# A minibinder interface with a bacterial peroxiredoxin

The target was a bacterial thioredoxin-dependent peroxiredoxin.

Target sequence: MNKLKIGDLAPYFSLLNQHNEQISLQDFQGKKVLVYFYPKALTPGCTTQACQLRDNKTKFDNLNIIILGISPDSPSKLTNFMQKKNLNFILLSDEDHNVAEQFGVWGEKKFMGKTYNGIHRISFLIDETGKIEYIFEKFKTKDHHQVVLDYLNQ

Starting binder sequence: NLFDIPEDLDDEGVQRLILAFARLMAQQQGDPLDDDFDYEDARHFALQQQSPEQQLQQLAQNPDYRANARRLLRLARRLPPEQRRLFRRPLNQ

This is the structural model for those sequences.
């Protein structure tokens, strides 16, 4: 995987959201953006992570943070995810995992001696100018929101 | 909890059953799960198994895993027919 570093310019992207609208990273210049990657909508870990972000959305809004959740799910699957879990932030469809590859989060995963390519659950805080400010690599899905908020409030 | 699987096997219950299967197999081989482990890891692992049901039947013969393996077998047998096929055959989709 290609590793991004703190200080790097974030890769550009333009992806469809859960409403079939084109969203690009540059739409949010002037604000910090939390870009988080997850493997698949409506699975237990991904649901926990999304619901914790949803429940704490006001705290992110007060800090002027935009949340973008990126997965290989189609826009229609993201619509269903949003509706079933009452999500209140932007979900983006990266069906061919090209954006995940540019962020270095698509790659080999290993379990029980077997391998497959997939999404590593990694998040990026992008500053107001489009540069990587911080990278969140190790967290549990139930506390991901708090790990990010703890960083933001220090 | 590894075996917190609802008796009503809706879509989430099936996913938790697949998770529990993968966790039990990892426990049997002493393979620690990392923080990144997720349902997709478990699903891809299960897809690469020839017969998860036969693996659970073998584990049920081991006293250390018997209760857990038997519980997962009982739950797997209650799956809708289409999803029971997933547990009995390789999945290449």
């Amino acid at each position: 995987m290609n590793k991004l570093k703190i200080g790097d310019l974030a890769p550009y992207f333009s992806l469809l959201n859960q409403h079939n609208e084109q969203i690009s990273l540059q739409d949010f210049q002037g604000k910090k953006v939390l870009v988080y990657f997850y493997p698949k909508a409506l699975t237990p870990g991904c649901t926990t992570q999304a619901c914790q972000l949803r429940d704490n959305k006001t705290k992110f809004d007060n800090l002027n943070i935009i949340i973008l959740g990126i997965s290989p799910d189609s826009p229609s699957k993201l619509t269903n995810f949003m509706q079933k879990k009452n999500l209140n932030f932007i979900l983006l469809s990266d069906e061919d995992h090209n954006v995940a590859e540019q962020f270095g989060v698509w790659g080999e995963k290993k379990f029980m001696g077997k391998t497959y390519n997939g999404i590593h659950r990694i998040s990026f805080l992008i500053d107001e100018t489009g540069k990587i400010e911080y990278i969140f690599e190790k967290f549990k899905t139930k506390d991901h929101h708090q790990v990010v908020l703890d960083y933001l409030n220090q | 909890n590894l075996f917190d699987i609802p008796e009503d096997l809706d879509d989430e219950g099936v996913q938790r059953l697949i998770l529990a299967f993968a966790r039990l197999m990892a426990q049997q081989q002493g393979d620690p799960l990392d923080d990144d482990f997720d349902y997709e890891d478990a699903r891809h692992f299960a897809l690469q198994q020839q017969s998860p049901e036969q693996q659970l039947q073998q584990l049920a013969q081991n006293p250390d895993y018997r209760a857990n393996a038997r519980r997962l077998l009982r739950l797997a047998r209650r799956l809708p027919p289409e999803q029971r096929r997933l547990f009995r055959r390789p999945l290449n989709q």

All structures and outcomes here came from computational prediction, and none was confirmed by experiment.

## Helix contacts near the target's T43 and F111

The first mutant, Q15S, ranked higher than the starting design and became the parent sequence. In the binder's helix 1, Q15 had rested against the target's T43 and P44, whereas the shorter serine reached only P44. In the binder's loop, D38 gained a salt bridge to target K109, and L33 and D36 met target M112 and K140, respectively. Binder A26, Q29 and D31 lost their contacts with target F111 or M112. The benefit may have come from this wider rearrangement.

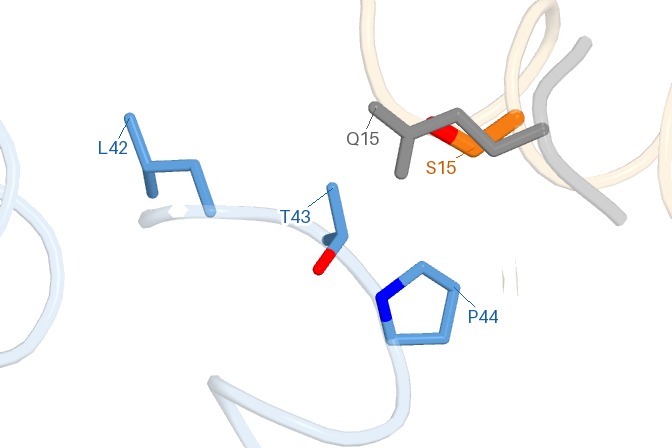
Q15S is shown near target L42, T43 and P44, with the old side chain in gray, the new one in orange and target residues in blue. Here and below, any dashes link polar atoms that lie close in one sampled model; the text follows the consensus of the predictions, so the two can differ.

S15M was predicted to be neutral, so serine stayed. Methionine reached both T43 and P44 on the target and reversed most of the distant changes, although the new salt bridge remained. Since a long side chain did as well as a short one, small size alone was unlikely to explain the serine result.

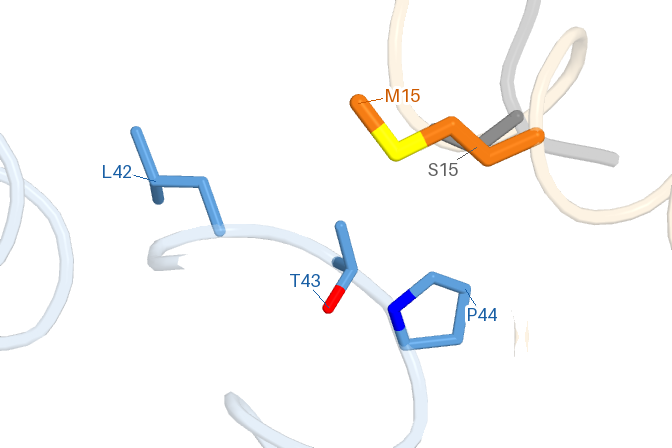
S15M is shown with target L42, T43 and P44.

L19M/F45Y ranked higher, and both mutations were carried forward. In helix 1, methionine lay against target P44 as leucine had. In helix 2, tyrosine kept an aromatic ring on the target's nonpolar F111 and M112 but lost contact with K114. Binder S15, D38 and Y39 picked up contacts with target T43, P39 and K40, respectively, while binder E40 left P39. These conservative mutations may have refined the fit, but neither could be credited alone.

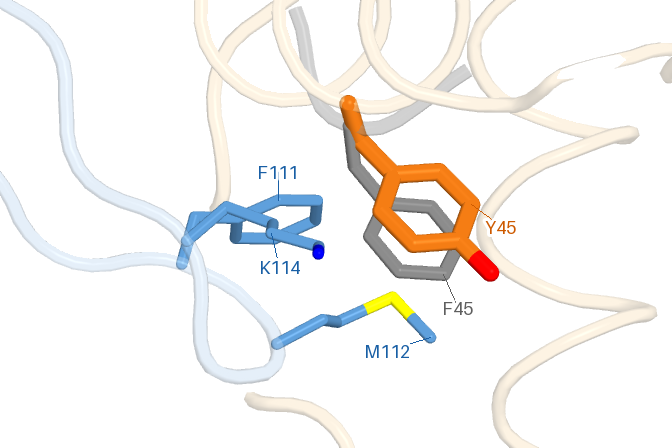
F45Y is shown with target F111, M112 and K114.

S15Q/H44Q left the ranking about the same and was not kept. Q15 made a hydrogen bond to the backbone of target L42 and touched P44 as well as T43, while Q44 in helix 2 took over the histidine's contact with target Y116. A salt bridge between binder E12 and target K85 disappeared, so gains and losses may have cancelled.

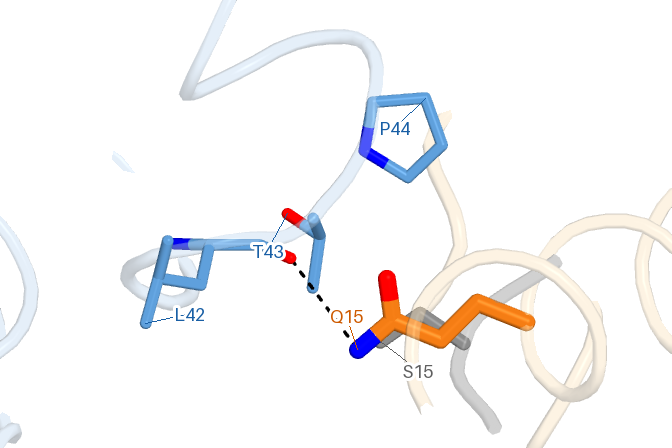
S15Q is shown beside target L42, T43 and P44.

## Helix 2 and its neighbours

Y39N/Q48Y ranked far lower than the parent sequence. The mutant could not be placed reliably on the target, leaving only the old contacts as evidence. Binder Y39 had lain against target K40 and T43, while Q48 had touched target K114 and hydrogen-bonded to the backbone of T115. Asparagine offers much less packing surface than tyrosine, and tyrosine cannot copy the geometry of a glutamine amide, so either mutation could have been responsible.

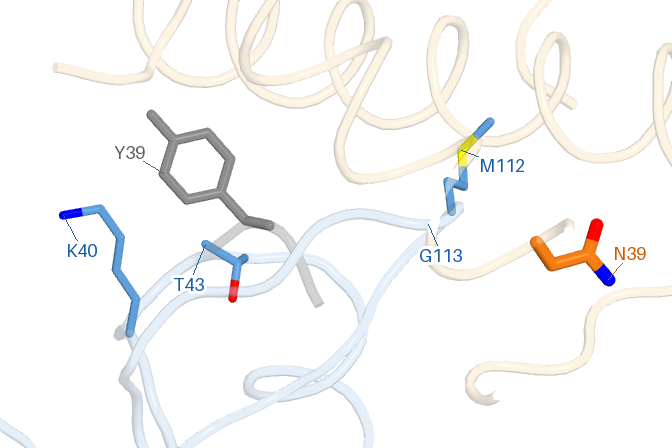
Y39N is overlaid on the parent pose near target K40, T43, M112 and G113.

S15Q/Q28A/F37Y was predicted to be beneficial and became the parent sequence. The mutated sites kept their roles: position 15 touched target T43, position 28 in helix 1 had no lasting target contact, and the loop's ring at 37 stayed on target F111. In helix 2, E40 moved from target Y116 to P39 and K40, and Y45 gained target K114. The contacts did not reveal which mutation helped, but glutamine's return showed that serine was not required at 15.

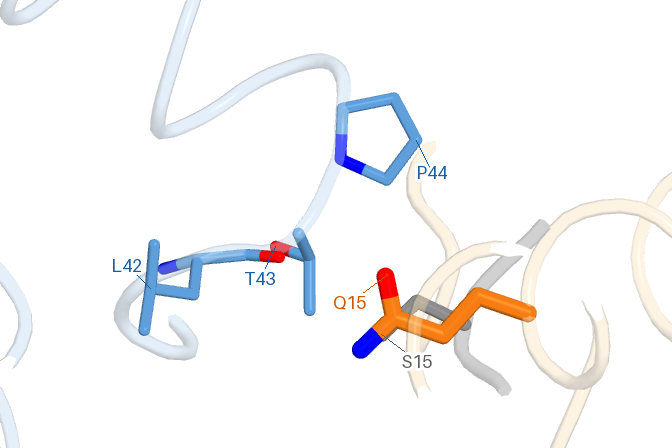
S15Q is shown with target L42, T43 and P44.

Y39Q/E40R was predicted to be strongly deleterious, and no dependable binding arrangement emerged. Binder Y39 and E40 had together covered the target's P39, K40 and T43. The mutant removed the aromatic ring and put a positive charge where a negative one had neighboured K40. Lost packing and charge repulsion were both plausible causes.

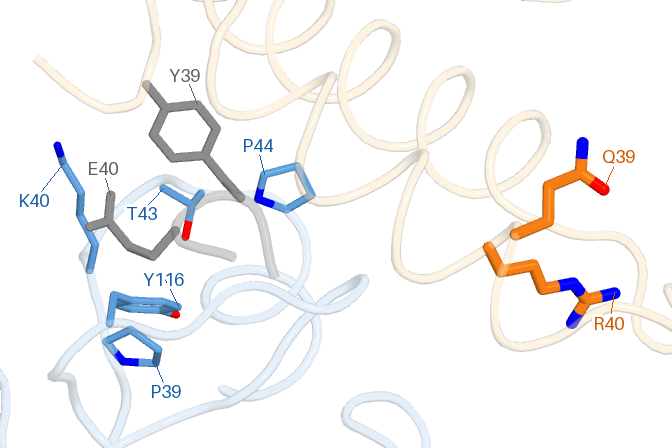
Y39Q/E40R is overlaid on the parent pose near target P39, K40, T43, P44 and Y116.

G13M/D41E/H44Q ranked far lower, with its position on the target uncertain. G13 in helix 1 had made no stable target contact, and H44Q had already appeared in a neutral mutant, so suspicion fell on D41E. Binder D41 had formed a salt bridge with target K109, packed against F111 and Y116, and made backbone and side-chain hydrogen bonds with Y116. Glutamate keeps the charge, but its extra methylene could have misaligned that network.

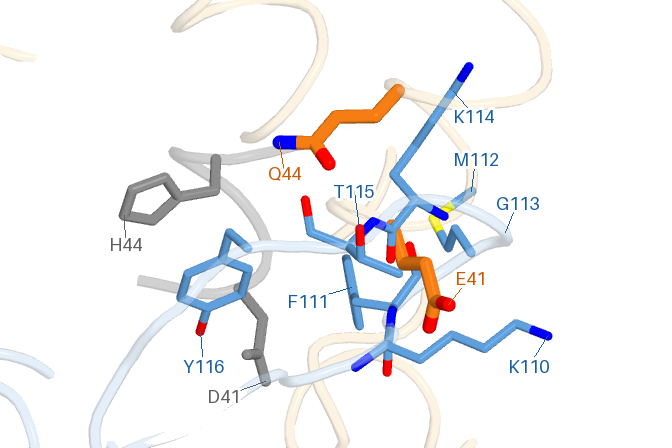
D41E/H44Q is overlaid on the parent pose beside target residues K110 through Y116.

M19Q/A42M also fell far below the parent sequence, and the modelled complex was too uncertain to interpret. Binder M19 had covered target P44, and A42 in helix 2 had only grazed target F111. A polar amide may have suited the proline ring poorly, or methionine may have crowded F111. A slight contact does not necessarily mean there is room to grow.

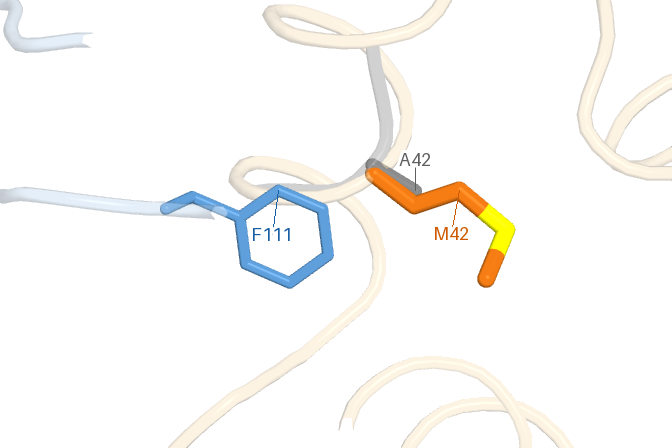
A42M is shown next to target F111.

## The connecting loop and the adjoining helix

L33A was predicted to be strongly deleterious. This loop leucine had packed against target F111 and M112, but alanine held no lasting contact. The binder shifted, and its Q48 lost the hydrogen bond to the backbone of target T115. As a single mutation, it tied the loss to position 33 and suggested that leucine's nonpolar bulk helped seat the whole binder.

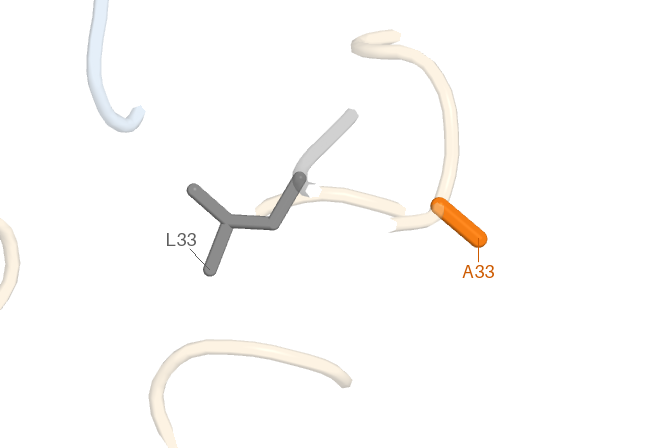
L33A is shown with the old binder overlaid on the new pose and no target residue close enough to draw.

L33Q/H44V ranked far lower and yielded no trustworthy pose. Glutamine had the length that alanine lacked but offered a polar group to target F111 and M112, consistent with a need for hydrophobic bulk at 33. Valine, short and less favourable in helices, may also have weakened the contact of position 44 with target Y116.

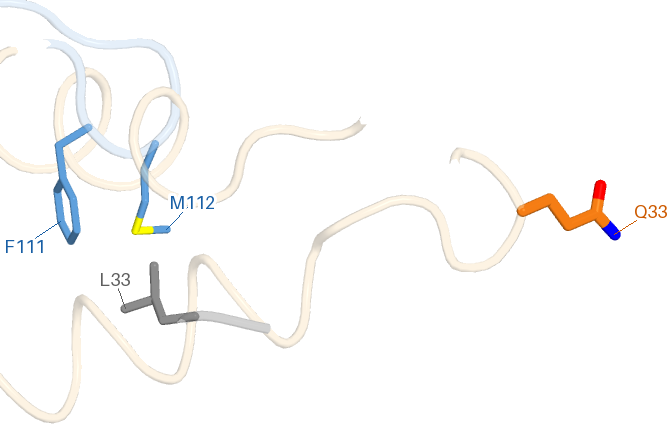
L33Q is overlaid on the parent pose beside target F111 and M112.

For D38T/H44F, the prediction was strongly deleterious, and the binder's placement was unresolved. Its D38 had formed salt bridges with both K109 and R121 of the target, which uncharged threonine cannot do. That was a likely cost, although the larger ring at 44 might also have fitted poorly against target Y116.

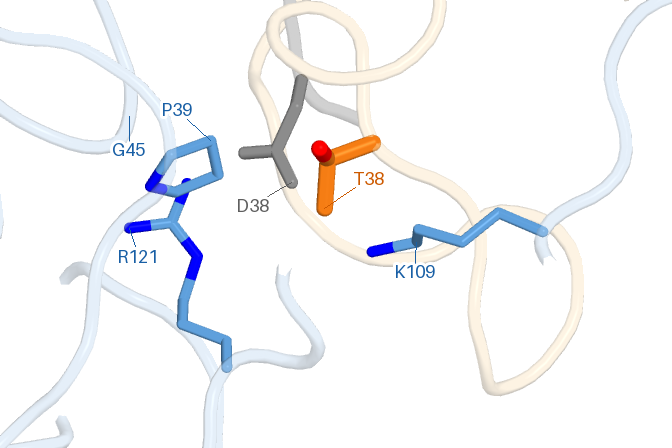
D38T is shown with target P39, G45, K109 and R121.

D41I/Y45M ranked far lower, again without a reliable complex. Isoleucine removed the carboxylate that had engaged target K109 and Y116. Methionine replaced a flat ring spanning target F111, M112 and K114 with a flexible chain. Both losses could have mattered, and this mutant did not separate them.

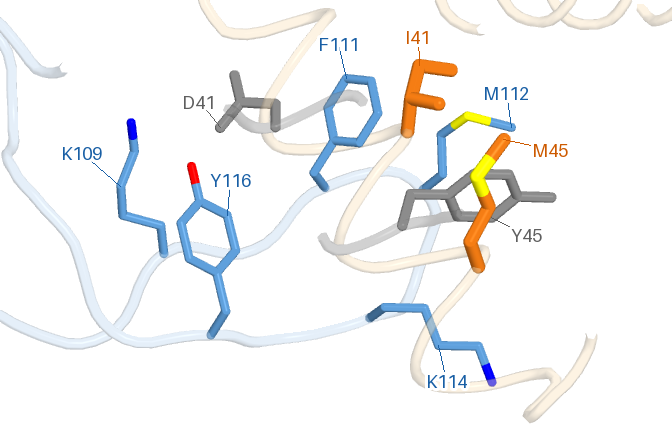
D41I/Y45M is overlaid on the parent pose near target K109, F111, M112, K114 and Y116.

D31V was predicted to be neutral, and the parent sequence stood. The loop aspartate had no steady partner on the target, and valine merely brushed M112. This position apparently lay at the rim of the interface, where exchanging a charge for a small nonpolar group mattered little.

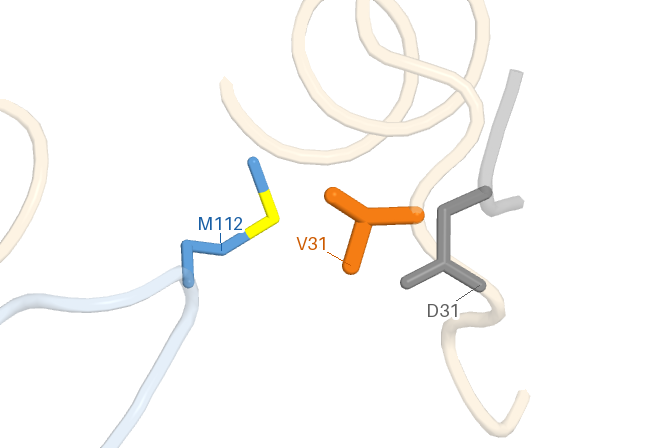
D31V is shown near target M112.

D36H/Y37L ranked far lower. Binder D36 had touched target K140 and T141 and hydrogen-bonded to both the backbone and side chain of T141, and histidine kept none of this. L37 still met target F111, but binder L33 lost F111 and M112. Fresh contacts to that pair from binder A26, Q29 and D31 evidently did not compensate. Losing the polar anchor, the ring or both may have unseated the loop.

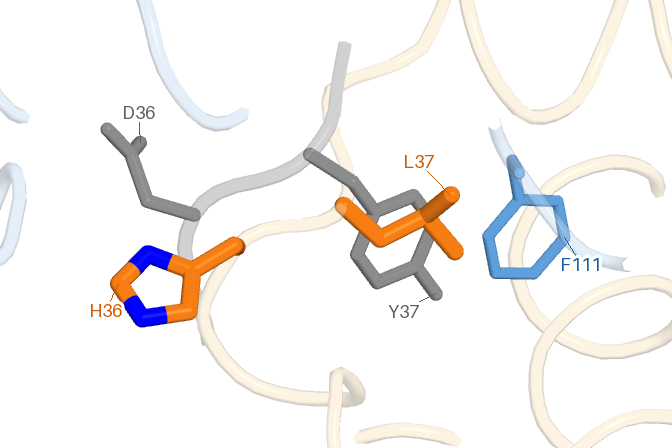
D36H/Y37L is shown near target F111, with the old binder overlaid on the new pose.

## Helix contacts at the target's K40 and K114 to Y116

Q29F/Y39R was predicted to be strongly deleterious, with no well-defined pose. Q29 in helix 1 had scarcely reached target M112, whereas Y39 had packed against target K40 and T43. Arginine at 39 could have been repelled by that lysine. Each mutant that replaced Y39 ranked far lower, suggesting a role for the ring, though each also carried another mutation.

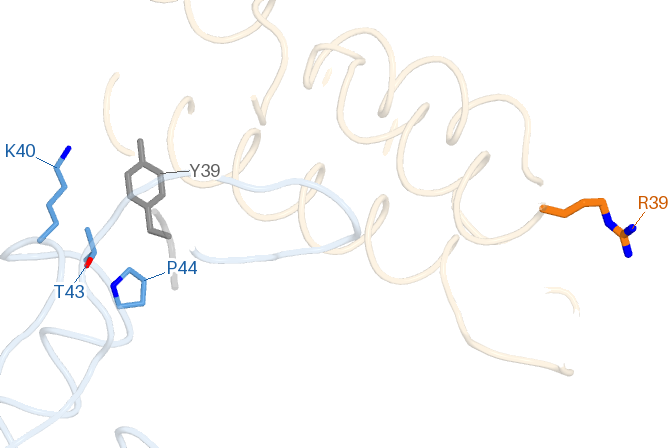
Y39R is overlaid on the parent pose near target K40, T43 and P44.

Q48W alone ranked far lower. Tryptophan still lay against target K114 but lost glutamine's hydrogen bond to the T115 backbone. Binder Y45 also left K114, and E40 moved from target P39 and K40 to Y116. A larger surface apparently could not replace a well-placed amide, and its bulk may have disturbed the seating of helix 2.

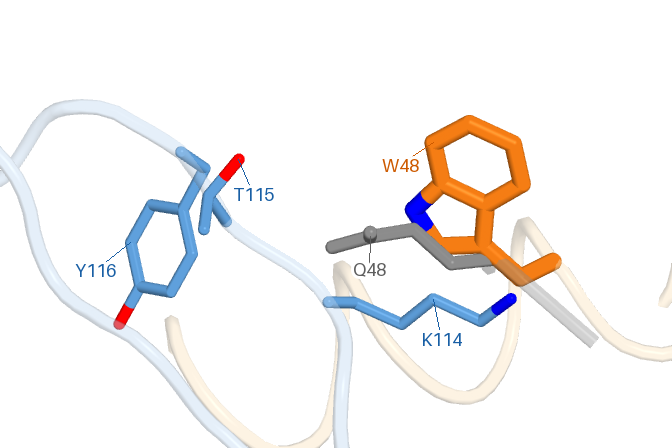
Q48W is shown with target K114, T115 and Y116.

A22V/D41E was predicted to be strongly deleterious. In helix 1, valine touched target F111 as alanine had. E41 kept only F111, losing the salt bridge to target K109 and all contact with Y116. The binder also lost the D38 salt bridge to K109 and the Q48 hydrogen bond to T115. This supported the inference that length mattered at 41, although a contribution from valine could not be excluded.

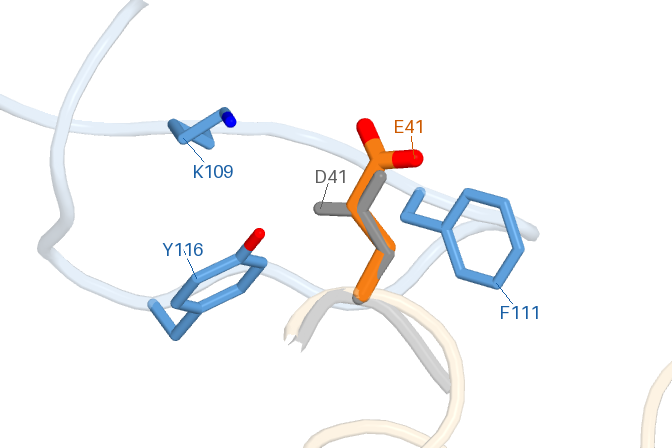
D41E is shown with target K109, F111 and Y116.

## The whole interface

The best design was the parent sequence established by S15Q/Q28A/F37Y, and it ranked far higher than the start. Because position 15 had returned to glutamine, its net mutations were L19M/Q28A/F37Y/F45Y.

Final binder sequence: NLFDIPEDLDDEGVQRLIMAFARLMAQAQGDPLDDDYDYEDARHYALQQQSPEQQLQQLAQNPDYRANARRLLRLARRLPPEQRRLFRRPLNQ

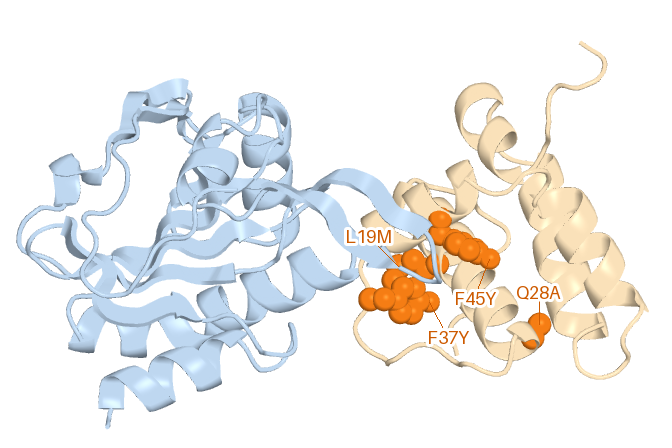
The final complex is shown with the target in pale blue, the binder in pale orange and side chains that differ from the start as orange spheres.

The predictions favored a binder that surrounded the target's F111 and M112 with nonpolar and aromatic surface, from leucine at 33 and tyrosines at 37 and 45. They favored aspartates at 38 and 41 facing the target's K109, R121 and Y116, another at 36 for hydrogen bonds to T141, and glutamine at 48 for the T115 backbone. Binder M19, Y39 and E40 covered the patch between target P39 and P44. The evidence was most direct for L33 and Q48, since the other preferences rested on combined mutations.

Binder positions 15 and 31 tolerated change. The predictions argued against trimming L33 or putting a bulky ring at 48 and, less directly, against lengthening D41, removing the anchoring aspartates, enlarging A22 or A42, or placing positive charge beside the target's K40.